# Mutating a nanobody against a MoaD/ThiS family protein

The target is a MoaD/ThiS family protein from Bacillota: MKVTITLRGTLRKYFGEDKERVYDVPEGCTCDEALKIAGLDYKKIKNFGFVSINNKRVMIYDKLQEGDLLKAFSKVSGG

The starting nanobody, numbered sequentially along its chain: QVQLQESGGGLVQAGGSLRLSCTTSGFTSDIKIMSWFRQAPGEEREFVGEIFVMFGRARYADSVKGRFTISRDNAKNTFYLQMNSLKTEDTAVYYCARKLSYLSIRRESYYDPWGQGTQVTVSS

Backbone model:
């Protein structure tokens, strides 16, 4: 199935100049697995925040569906 | 460089089973997705299915779901296409091909290399 991935905040650097990328993912793919496919080892990213599916905040192990937009956000730093 | 060779094709009666192999050599650690295609005479190549190596999970074309299974051997140098409940419309040359990226890009150049193909003929 196809999913679109967008990275926000300090995570944007992992996509270089791309604002979004479209990936082929296996059926039943979770947000966790999709981020790994996109090349993000999010567990090692100290400032990793949260994910959303279609602009609704979800848990990292929630499943994606065909055509979903997955956004990953960095933490907001207080400085 | 990666090299691919299909084998296991042949003649089988409808309702029968056949297992194709795709043997890999070269830089096989570069293989992230192995795809299977088929081509009947006078038709364009048709996607059959593919396996995501990282997760060991596959996806399939609707025409083969529930009948075909893609897997990989423990030595990680051979991919299999198990074909069950074969129909005459499954008759084709079957190819394996390495998909170069997880990106969903609609170009045939996104598969390299391709195998040479193996003929599967399903008789009634």
């Amino acid at each position: 199935m196809k999913v679109t991935i967008t990275l926000r905040g300090t995570l944007r650097k992992y996509f270089g100049e791309d604002k979004e990328r479209v990936y082929d993912v296996p059926e039943g793919c979770t947000c966790d697995e999709a981020l790994k496919i996109a090349g993000l080892d999010y567990k090692k990213i100290k400032n990793f925040g949260f994910v959303s599916i279609n602009n609704k905040r979800v848990m990292i192990y929630d499943k994606l569906q065909e055509g979903d937009l997955l956004k990953a956000f960095s933490k907001v730093s207080g400085g | 460089q990666v090299q691919l060779q299909e084998s296991g094709g042949g003649l089988v009666q409808a309702g029968g089973s056949l297992r194709l192999s795709c043997t890999t050599s070269g830089f096989t650690s570069d293989i992230k997705i192995m795809s299977w295609f088929r081509q009947a005479p006078g038709e364009e190549r048709e996607f059959v299915g593919e396996i995501f190596v990282m997760f060991g999970r596959a996806r399939y074309a609707d025409s083969v779901k529930g009948r075909f299974t893609i897997s990989r051997d423990n030595a990680k140098n051979t991919f299999y296409l198990q074909m069950n409940s074969l129909k005459t419309e499954d008759t084709a040359v079957y190819y394996c091909a390495r998909k170069l990226s997880y990106l969903s890009i609609r170009r045939e150049s996104y598969y390299d290399p391709w195998g040479q193909g193996t003929q599967v003929t399903v008789s009634s």

Every structure and outcome here is a computed prediction, not a laboratory measurement.

## Asparagine in place of Lys99

Lys99, in the binder's CDR3 loop, forms a salt bridge with target Asp24. Is asparagine worth trying here?

Probably not; binding is predicted to fall sharply, and the starting nanobody remains the working design. No reliable complex emerges, plausibly because short, neutral asparagine cannot replace the charge pair.

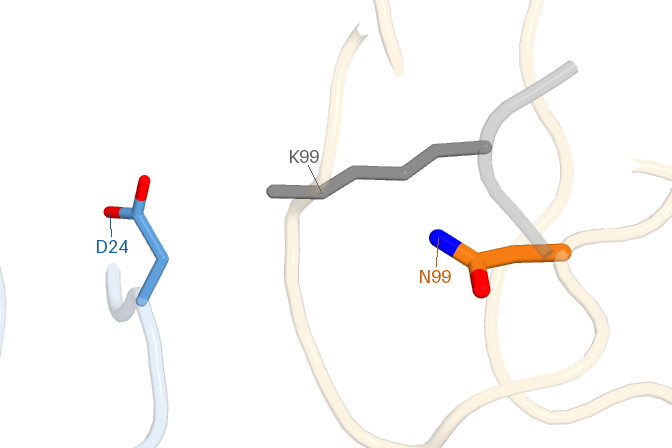
Asparagine (orange) in place of Lys99 (gray), with target Asp24 (blue). Dashes in these pictures mark polar contacts in a single prediction; a bond that most other predictions lack is treated as absent in the text.

## Tyrosine in place of Phe55, arginine in place of Tyr102

The binder's Phe55 (CDR2) rests against target Glu33 and Ile37. Its Tyr102 (CDR3) touches target Tyr23 and Ile37 and shares a backbone hydrogen bond with Asp24. Can these mutations be regarded as beneficial?

No, they are predicted to be highly detrimental. The variant cannot be placed with confidence. Both add polarity beside the target's hydrophobic Ile37, so either could be responsible.

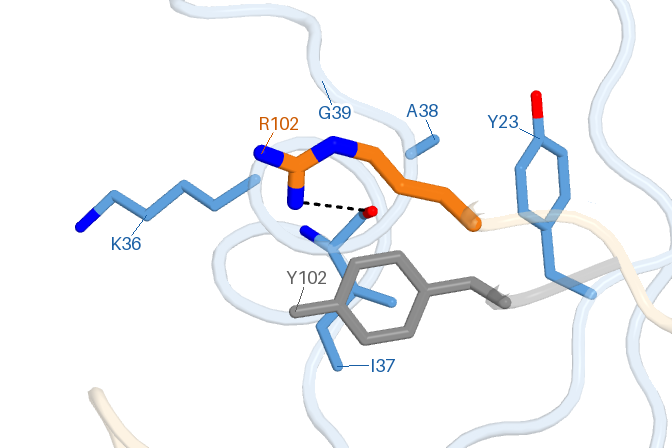
Arginine in place of Tyr102, with target Tyr23, Lys36 and Ile37.

## Lysine in place of Arg57, isoleucine in place of Ser104

The binder's Arg57 (CDR2) touches target Pro26 and pairs with Glu33. Its Ser104 (CDR3) lies against target Lys2, Val22 and Tyr23, hydrogen bonding to Asp24 and, backbone to backbone, Val22. Could these mutations cost some grip?

No, the predicted grip stays about as before, and neither is kept. Lysine preserves the salt bridge. Isoleucine only packs against target Asp24, but binder Ser109 gains a hydrogen bond there, perhaps compensating.

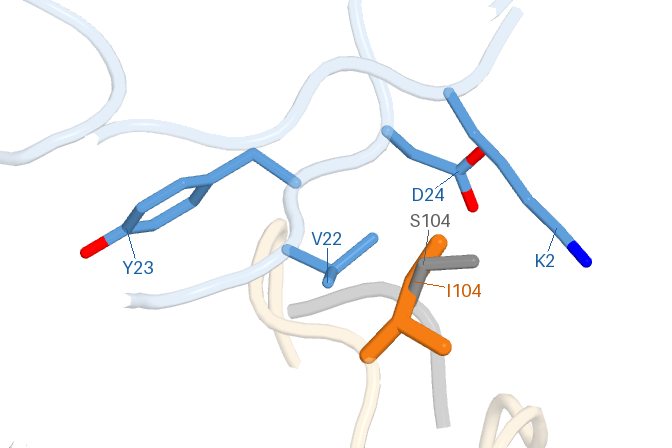
Isoleucine in place of Ser104, with target Lys2, Val22, Tyr23 and Asp24.

## Leucine in place of Phe55

The binder's Phe55 ring meets target Glu33 and Ile37. How does binding shift, if at all, with leucine?

It shows no real shift in the prediction, so phenylalanine stays. Leucine keeps both contacts and adds target Pro26, suggesting that a hydrophobic side chain can serve here without being aromatic.

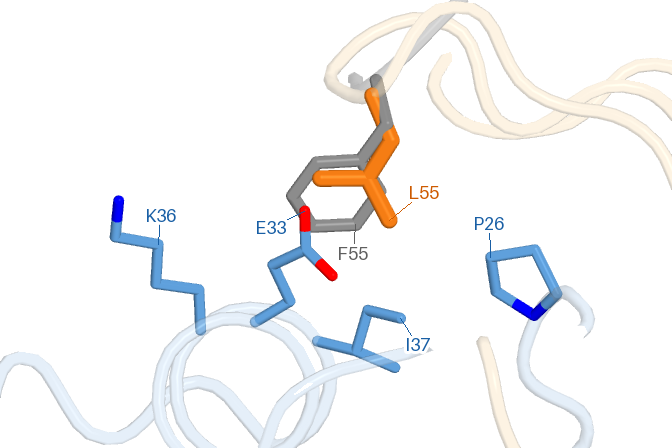
Leucine in place of Phe55, with target Pro26, Glu33 and Ile37.

## Histidine in place of Phe55, phenylalanine in place of Arg59

In CDR2, Phe55 leans on target Glu33 and Ile37, while Arg59 only grazes target Met1, Asp24 and Val25. Would these mutations make the binder better?

Probably not; it looks far worse, with no dependable modelled pose. Histidine may be too polar, or losing a positive charge near target Asp24 may hurt; this variant cannot separate the two.

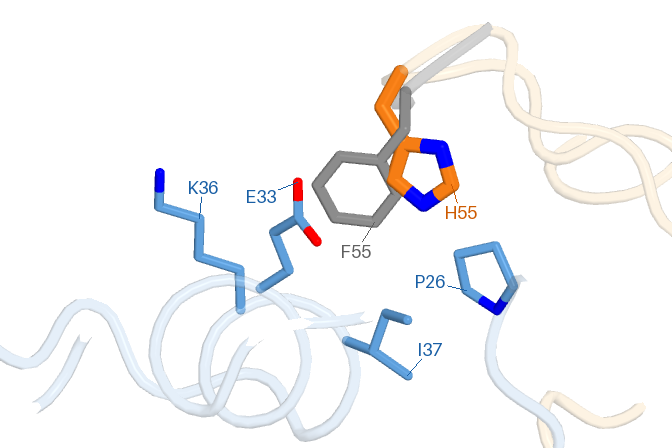
Histidine in place of Phe55, overlaid on the earlier pose, with target Pro26, Glu33 and Ile37.

## Glutamate in place of Leu103, threonine in place of Ser104

In CDR3, Leu103 sits against target Arg21 and Tyr23, and Ser104 hydrogen bonds to target Val22 and Asp24. Is this pair worth making?

Probably not; a steep drop in binding is predicted. No convincing pose is found. Although glutamate might pair with target Arg21, it probably sacrifices hydrophobic packing, and threonine's branch could also crowd the target strand.

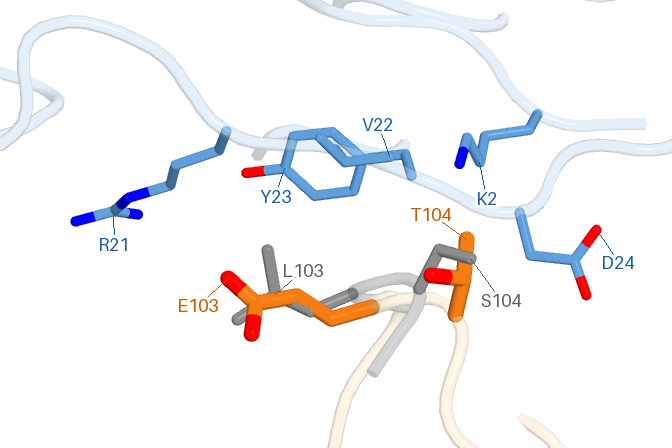
Glutamate in place of Leu103 and threonine in place of Ser104, with target Lys2 and Arg21 through Asp24.

## Leucine in place of Arg57, tryptophan in place of Leu103

The binder's Arg57 pairs with target Glu33, and its Leu103 contacts target Arg21 and Tyr23. Would these mutations benefit engagement of the target?

No, the computed effect is severely detrimental. The binder's placement becomes uncertain. Leucine cannot form the salt bridge and tryptophan may be too bulky, but neither is tested alone.

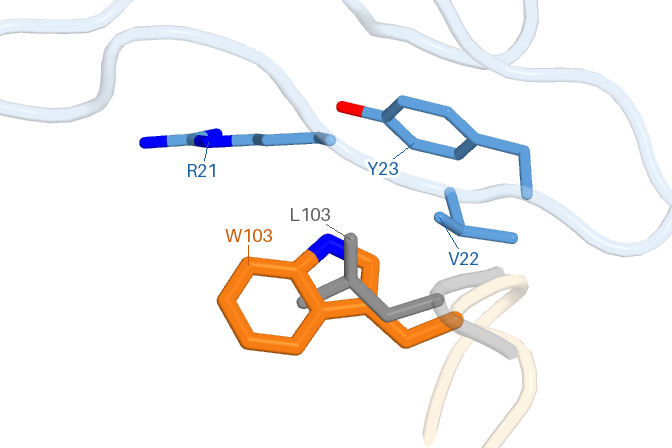
Tryptophan in place of Leu103, with target Arg21, Val22 and Tyr23.

## Arginine in place of Ser104

The binder's Ser104 hydrogen bonds to target Asp24 and touches Lys2, Val22 and Tyr23. Could arginine loosen the grip?

No, the predicted grip tightens, and this variant becomes the working design. Arginine keeps the backbone bond to target Val22 and forms a salt bridge with Asp24, the likely source of the gain. Binder Ala58 also gains a backbone bond with target Glu27.

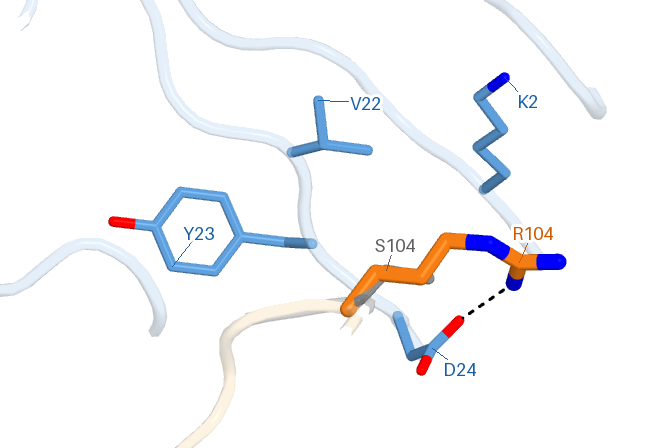
Arginine in place of Ser104, with target Lys2, Val22, Tyr23 and Asp24.

## Histidine in place of Lys99

The binder's Lys99 and Arg104 now both pair with target Asp24. Does histidine at position 99 shift binding?

Predicted binding shifts downward. Histidine makes no lasting target contact, and binder Ala58 loses its backbone bond. Shorter and mostly uncharged, histidine seems a poor substitute even with arginine nearby.

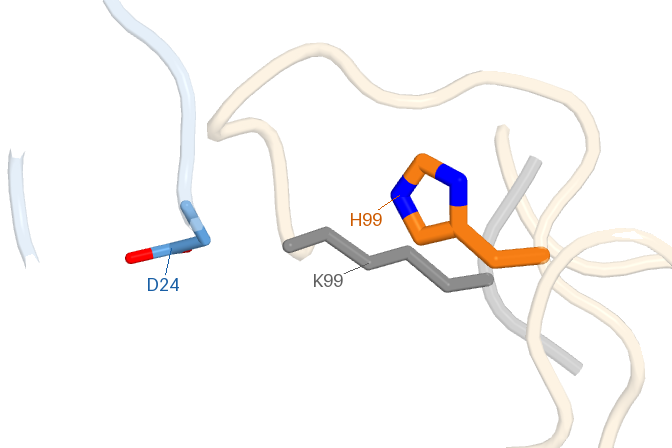
Histidine in place of Lys99, with target Asp24.

## Tyrosine in place of Phe52, serine in place of Arg104

The binder's Phe52 (CDR2) covers target Asp24, Val25, Pro26 and Ile37, while its Arg104 pairs with Asp24. Would these mutations improve the binder?

Probably not; the prediction looks worse. Tyrosine hydrogen bonds to the backbone of target Asp24, and serine to Lys2 and Asp24, but arginine's salt bridge is gone and binder Arg106 sits near the like-charged target Lys2. Losing arginine could explain the decline, leaving tyrosine's effect unknown.

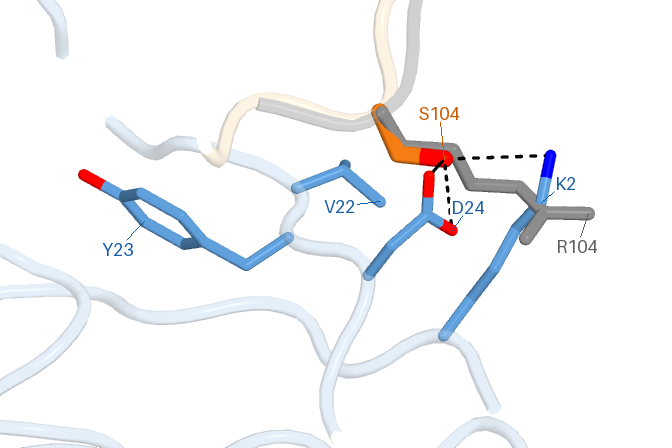
Serine in place of Arg104, with target Lys2, Val22, Tyr23 and Asp24.

## Threonine in place of Ser101

Ser101, in CDR3, has no consistent contact with the target. Is threonine worth a try?

Probably, yes. A gain in binding is predicted, and threonine joins the working design. It makes no steady contact either, and binder Tyr102 loses its backbone bond to target Asp24, so the contacts do not explain the gain.

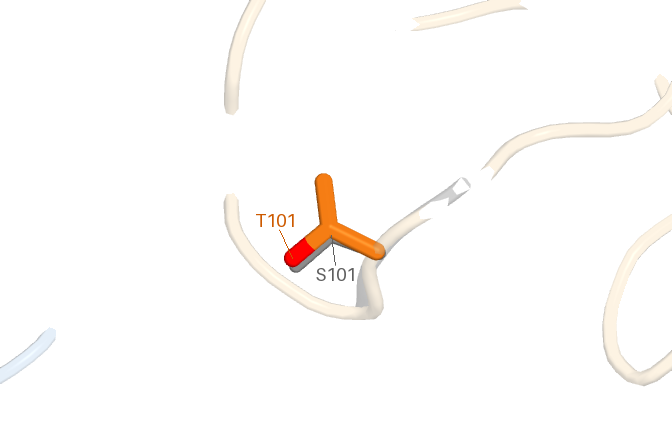
Threonine in place of Ser101, with no target residue close enough to draw.

## Glycine in place of Phe55

The binder's Phe55 still presses on target Glu33 and Ile37. Could glycine cost the binder some grip?

Yes, the predicted grip loosens greatly. No trustworthy complex results, presumably because glycine removes the hydrophobic contact and makes the loop more flexible.

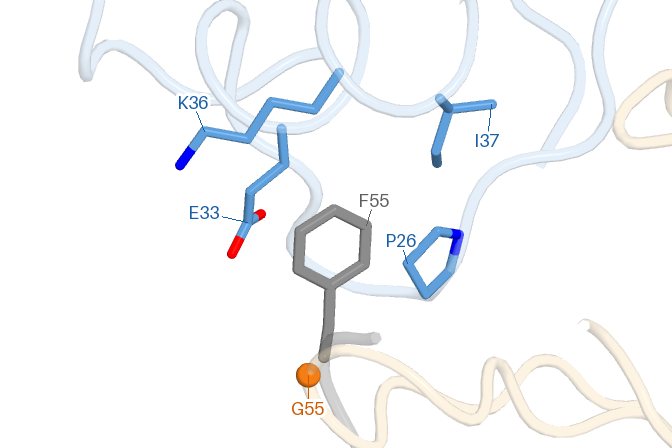
Glycine in place of Phe55, overlaid on the earlier pose, with target Pro26, Glu33 and Ile37.

## Leucine in place of Tyr102

The binder's Tyr102 nestles against target Tyr23 and Ile37. Which way, if any, does leucine move binding?

It moves far downward in the prediction. Leucine touches the same residues, so contacts alone do not explain the loss. A broad, flat ring may fit this surface better than a branched chain.

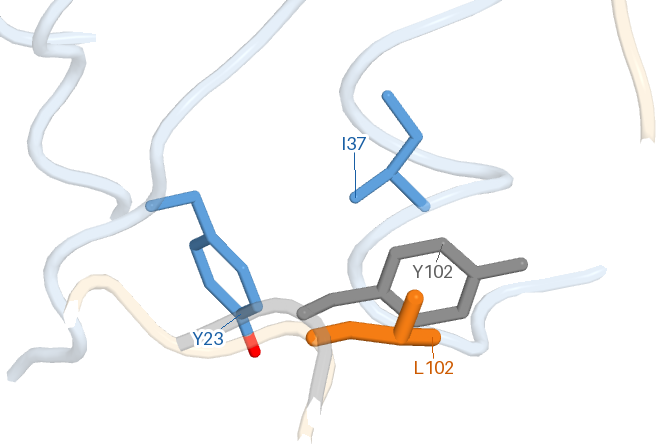
Leucine in place of Tyr102, with target Tyr23 and Ile37.

## Glycine in place of Arg107

Arg107, in CDR3, makes no sustained target contact. Would glycine make the binder better?

Probably not; predicted binding looks unchanged, and the mutation is not adopted here. Glycine makes no stable contact either, consistent with a position outside the interface.

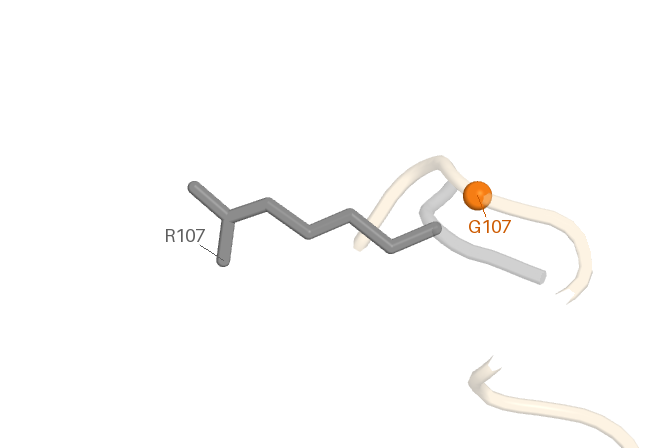
Glycine in place of Arg107, with no target residue close enough to draw.

## Tyrosine in place of Phe55

The binder's Phe55 lies on target Glu33 and Ile37. Is tyrosine worthwhile on its own?

Probably not; binding is predicted to fall. Tyrosine adds contact with target Pro26, and binder Arg57 and Tyr102 gain hydrogen bonds to the target backbone, but binder Phe52 loses target Ile37. The hydroxyl may disturb hydrophobic packing that the extra bonds cannot make up for.

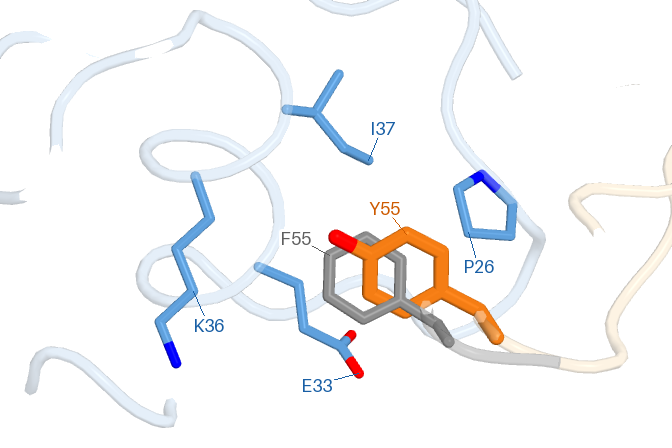
Tyrosine in place of Phe55, with target Pro26, Glu33 and Ile37.

## Aspartate in place of Tyr102

The binder's Tyr102 contacts target Tyr23 and Ile37. Can aspartate be considered beneficial?

No, it is predicted to be very detrimental. The variant finds no credible pose. A small, charged side chain probably suits this largely nonpolar patch poorly, since burying a charge means stripping away its water.

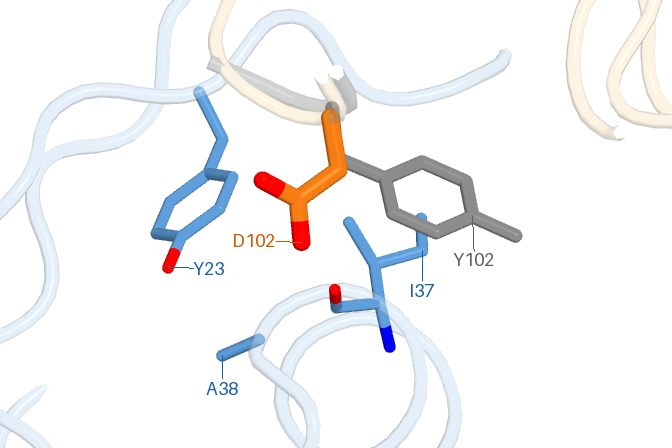
Aspartate in place of Tyr102, overlaid on the earlier pose, with target Tyr23, Ile37 and Ala38.

## Isoleucine in place of Met34

Met34, in CDR1, has no regular contact with the target. Could isoleucine weaken the grip?

No, the modelled grip stays much as before, and methionine remains. Isoleucine also stays out of the interface, where exchanging hydrophobic residues appears tolerated at this position.

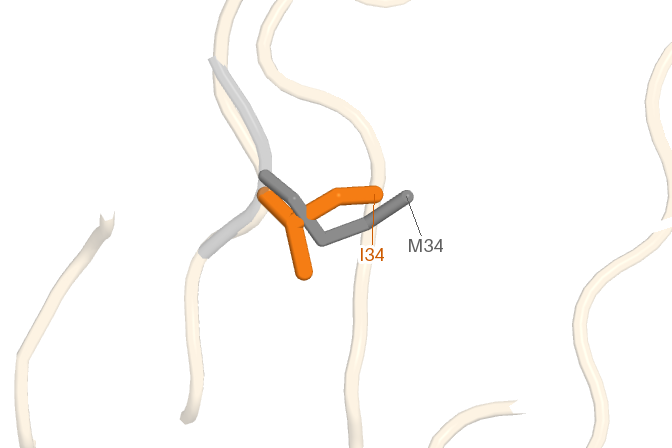
Isoleucine in place of Met34, with no target residue close enough to draw.

## Serine in place of Thr101, glycine in place of Arg107

Neither of these CDR3 residues touches the target consistently. Could changing both cost some grip?

No, the predicted grip tightens, and both enter the working design. Neither makes steady contact, but the interface adjusts. Binder Tyr102 regains its backbone bond to target Asp24, and binder Lys99 and Phe55 add packing against target Asp24 and Pro26, respectively. Binder Phe52 loses target Ile37, and binder Arg59 loses its packing and salt bridge with target Asp24.

Glycine alone looks neutral, and threonine outperforms serine when Arg107 is present. The two positions may therefore interact through loop shape, though the contacts cannot establish this.

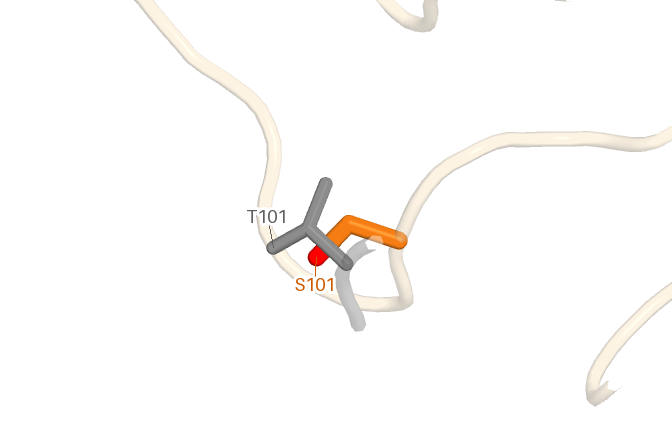
Serine in place of Thr101, with no target residue close enough to draw.

## Tyrosine in place of Phe52, serine in place of Arg104, with Gly107 present

The binder's Phe52 now touches target Asp24, Val25 and Pro26. Its Arg104 pairs with target Asp24, close to the like-charged Lys2. How does binding shift, if at all, in this setting?

It shifts steeply downward in the prediction, so the working design stands. Tyrosine hydrogen bonds to the target backbone at Asp24 and Val25, and serine to target Lys2 and Asp24. These bonds apparently cannot offset losing arginine's salt bridge and the packing just gained by binder Phe55 and Lys99.

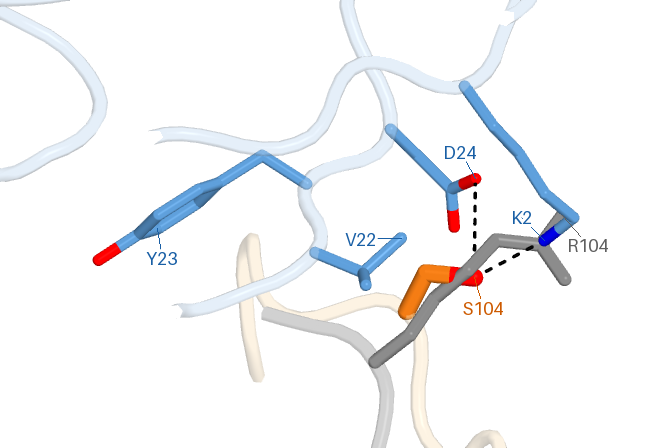
Serine in place of Arg104, with target Lys2, Val22, Tyr23 and Asp24.

## What this target wants from a binder

The best design overall has arginine in place of Ser104 and glycine in place of Arg107: QVQLQESGGGLVQAGGSLRLSCTTSGFTSDIKIMSWFRQAPGEEREFVGEIFVMFGRARYADSVKGRFTISRDNAKNTFYLQMNSLKTEDTAVYYCARKLSYLRIRGESYYDPWGQGTQVTVSS

It is predicted to bind far better than the starting nanobody, with moderate confidence in the modelled interface.

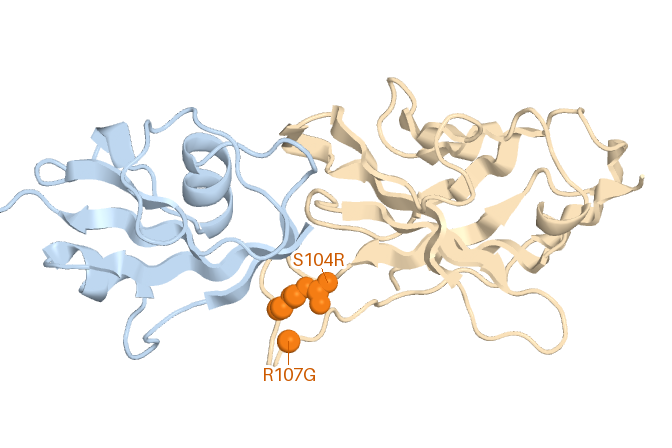
The final complex, with the target pale blue, the binder pale orange and side chains differing from the start as orange spheres.

The predictions favor long, positive side chains around target Asp24, supplied by binder Lys99 and Arg104 and supported by a hydrogen bond from Ser109. Binder positions 102 and 104 also bond to that target strand through their backbones, while binder Arg57 pairs with target Glu33, a role lysine may also fill.

Around these charges, they favor hydrophobic packing: binder Phe52 against target Val25 and Pro26, phenylalanine or leucine at binder position 55 and the ring of binder Tyr102 against target Ile37, and binder Leu103 against target Arg21 and Tyr23. The evidence at binder positions 52, 57 and 103 is weaker, since they change only in pairs.

They disfavor removing the binder's charge at position 99, putting glycine or tyrosine at 55, and putting leucine or aspartate at 102. Extra hydrogen bonds are no guarantee of a predicted gain, and loop residues outside the interface, such as binder positions 101 and 107, are best judged in combination.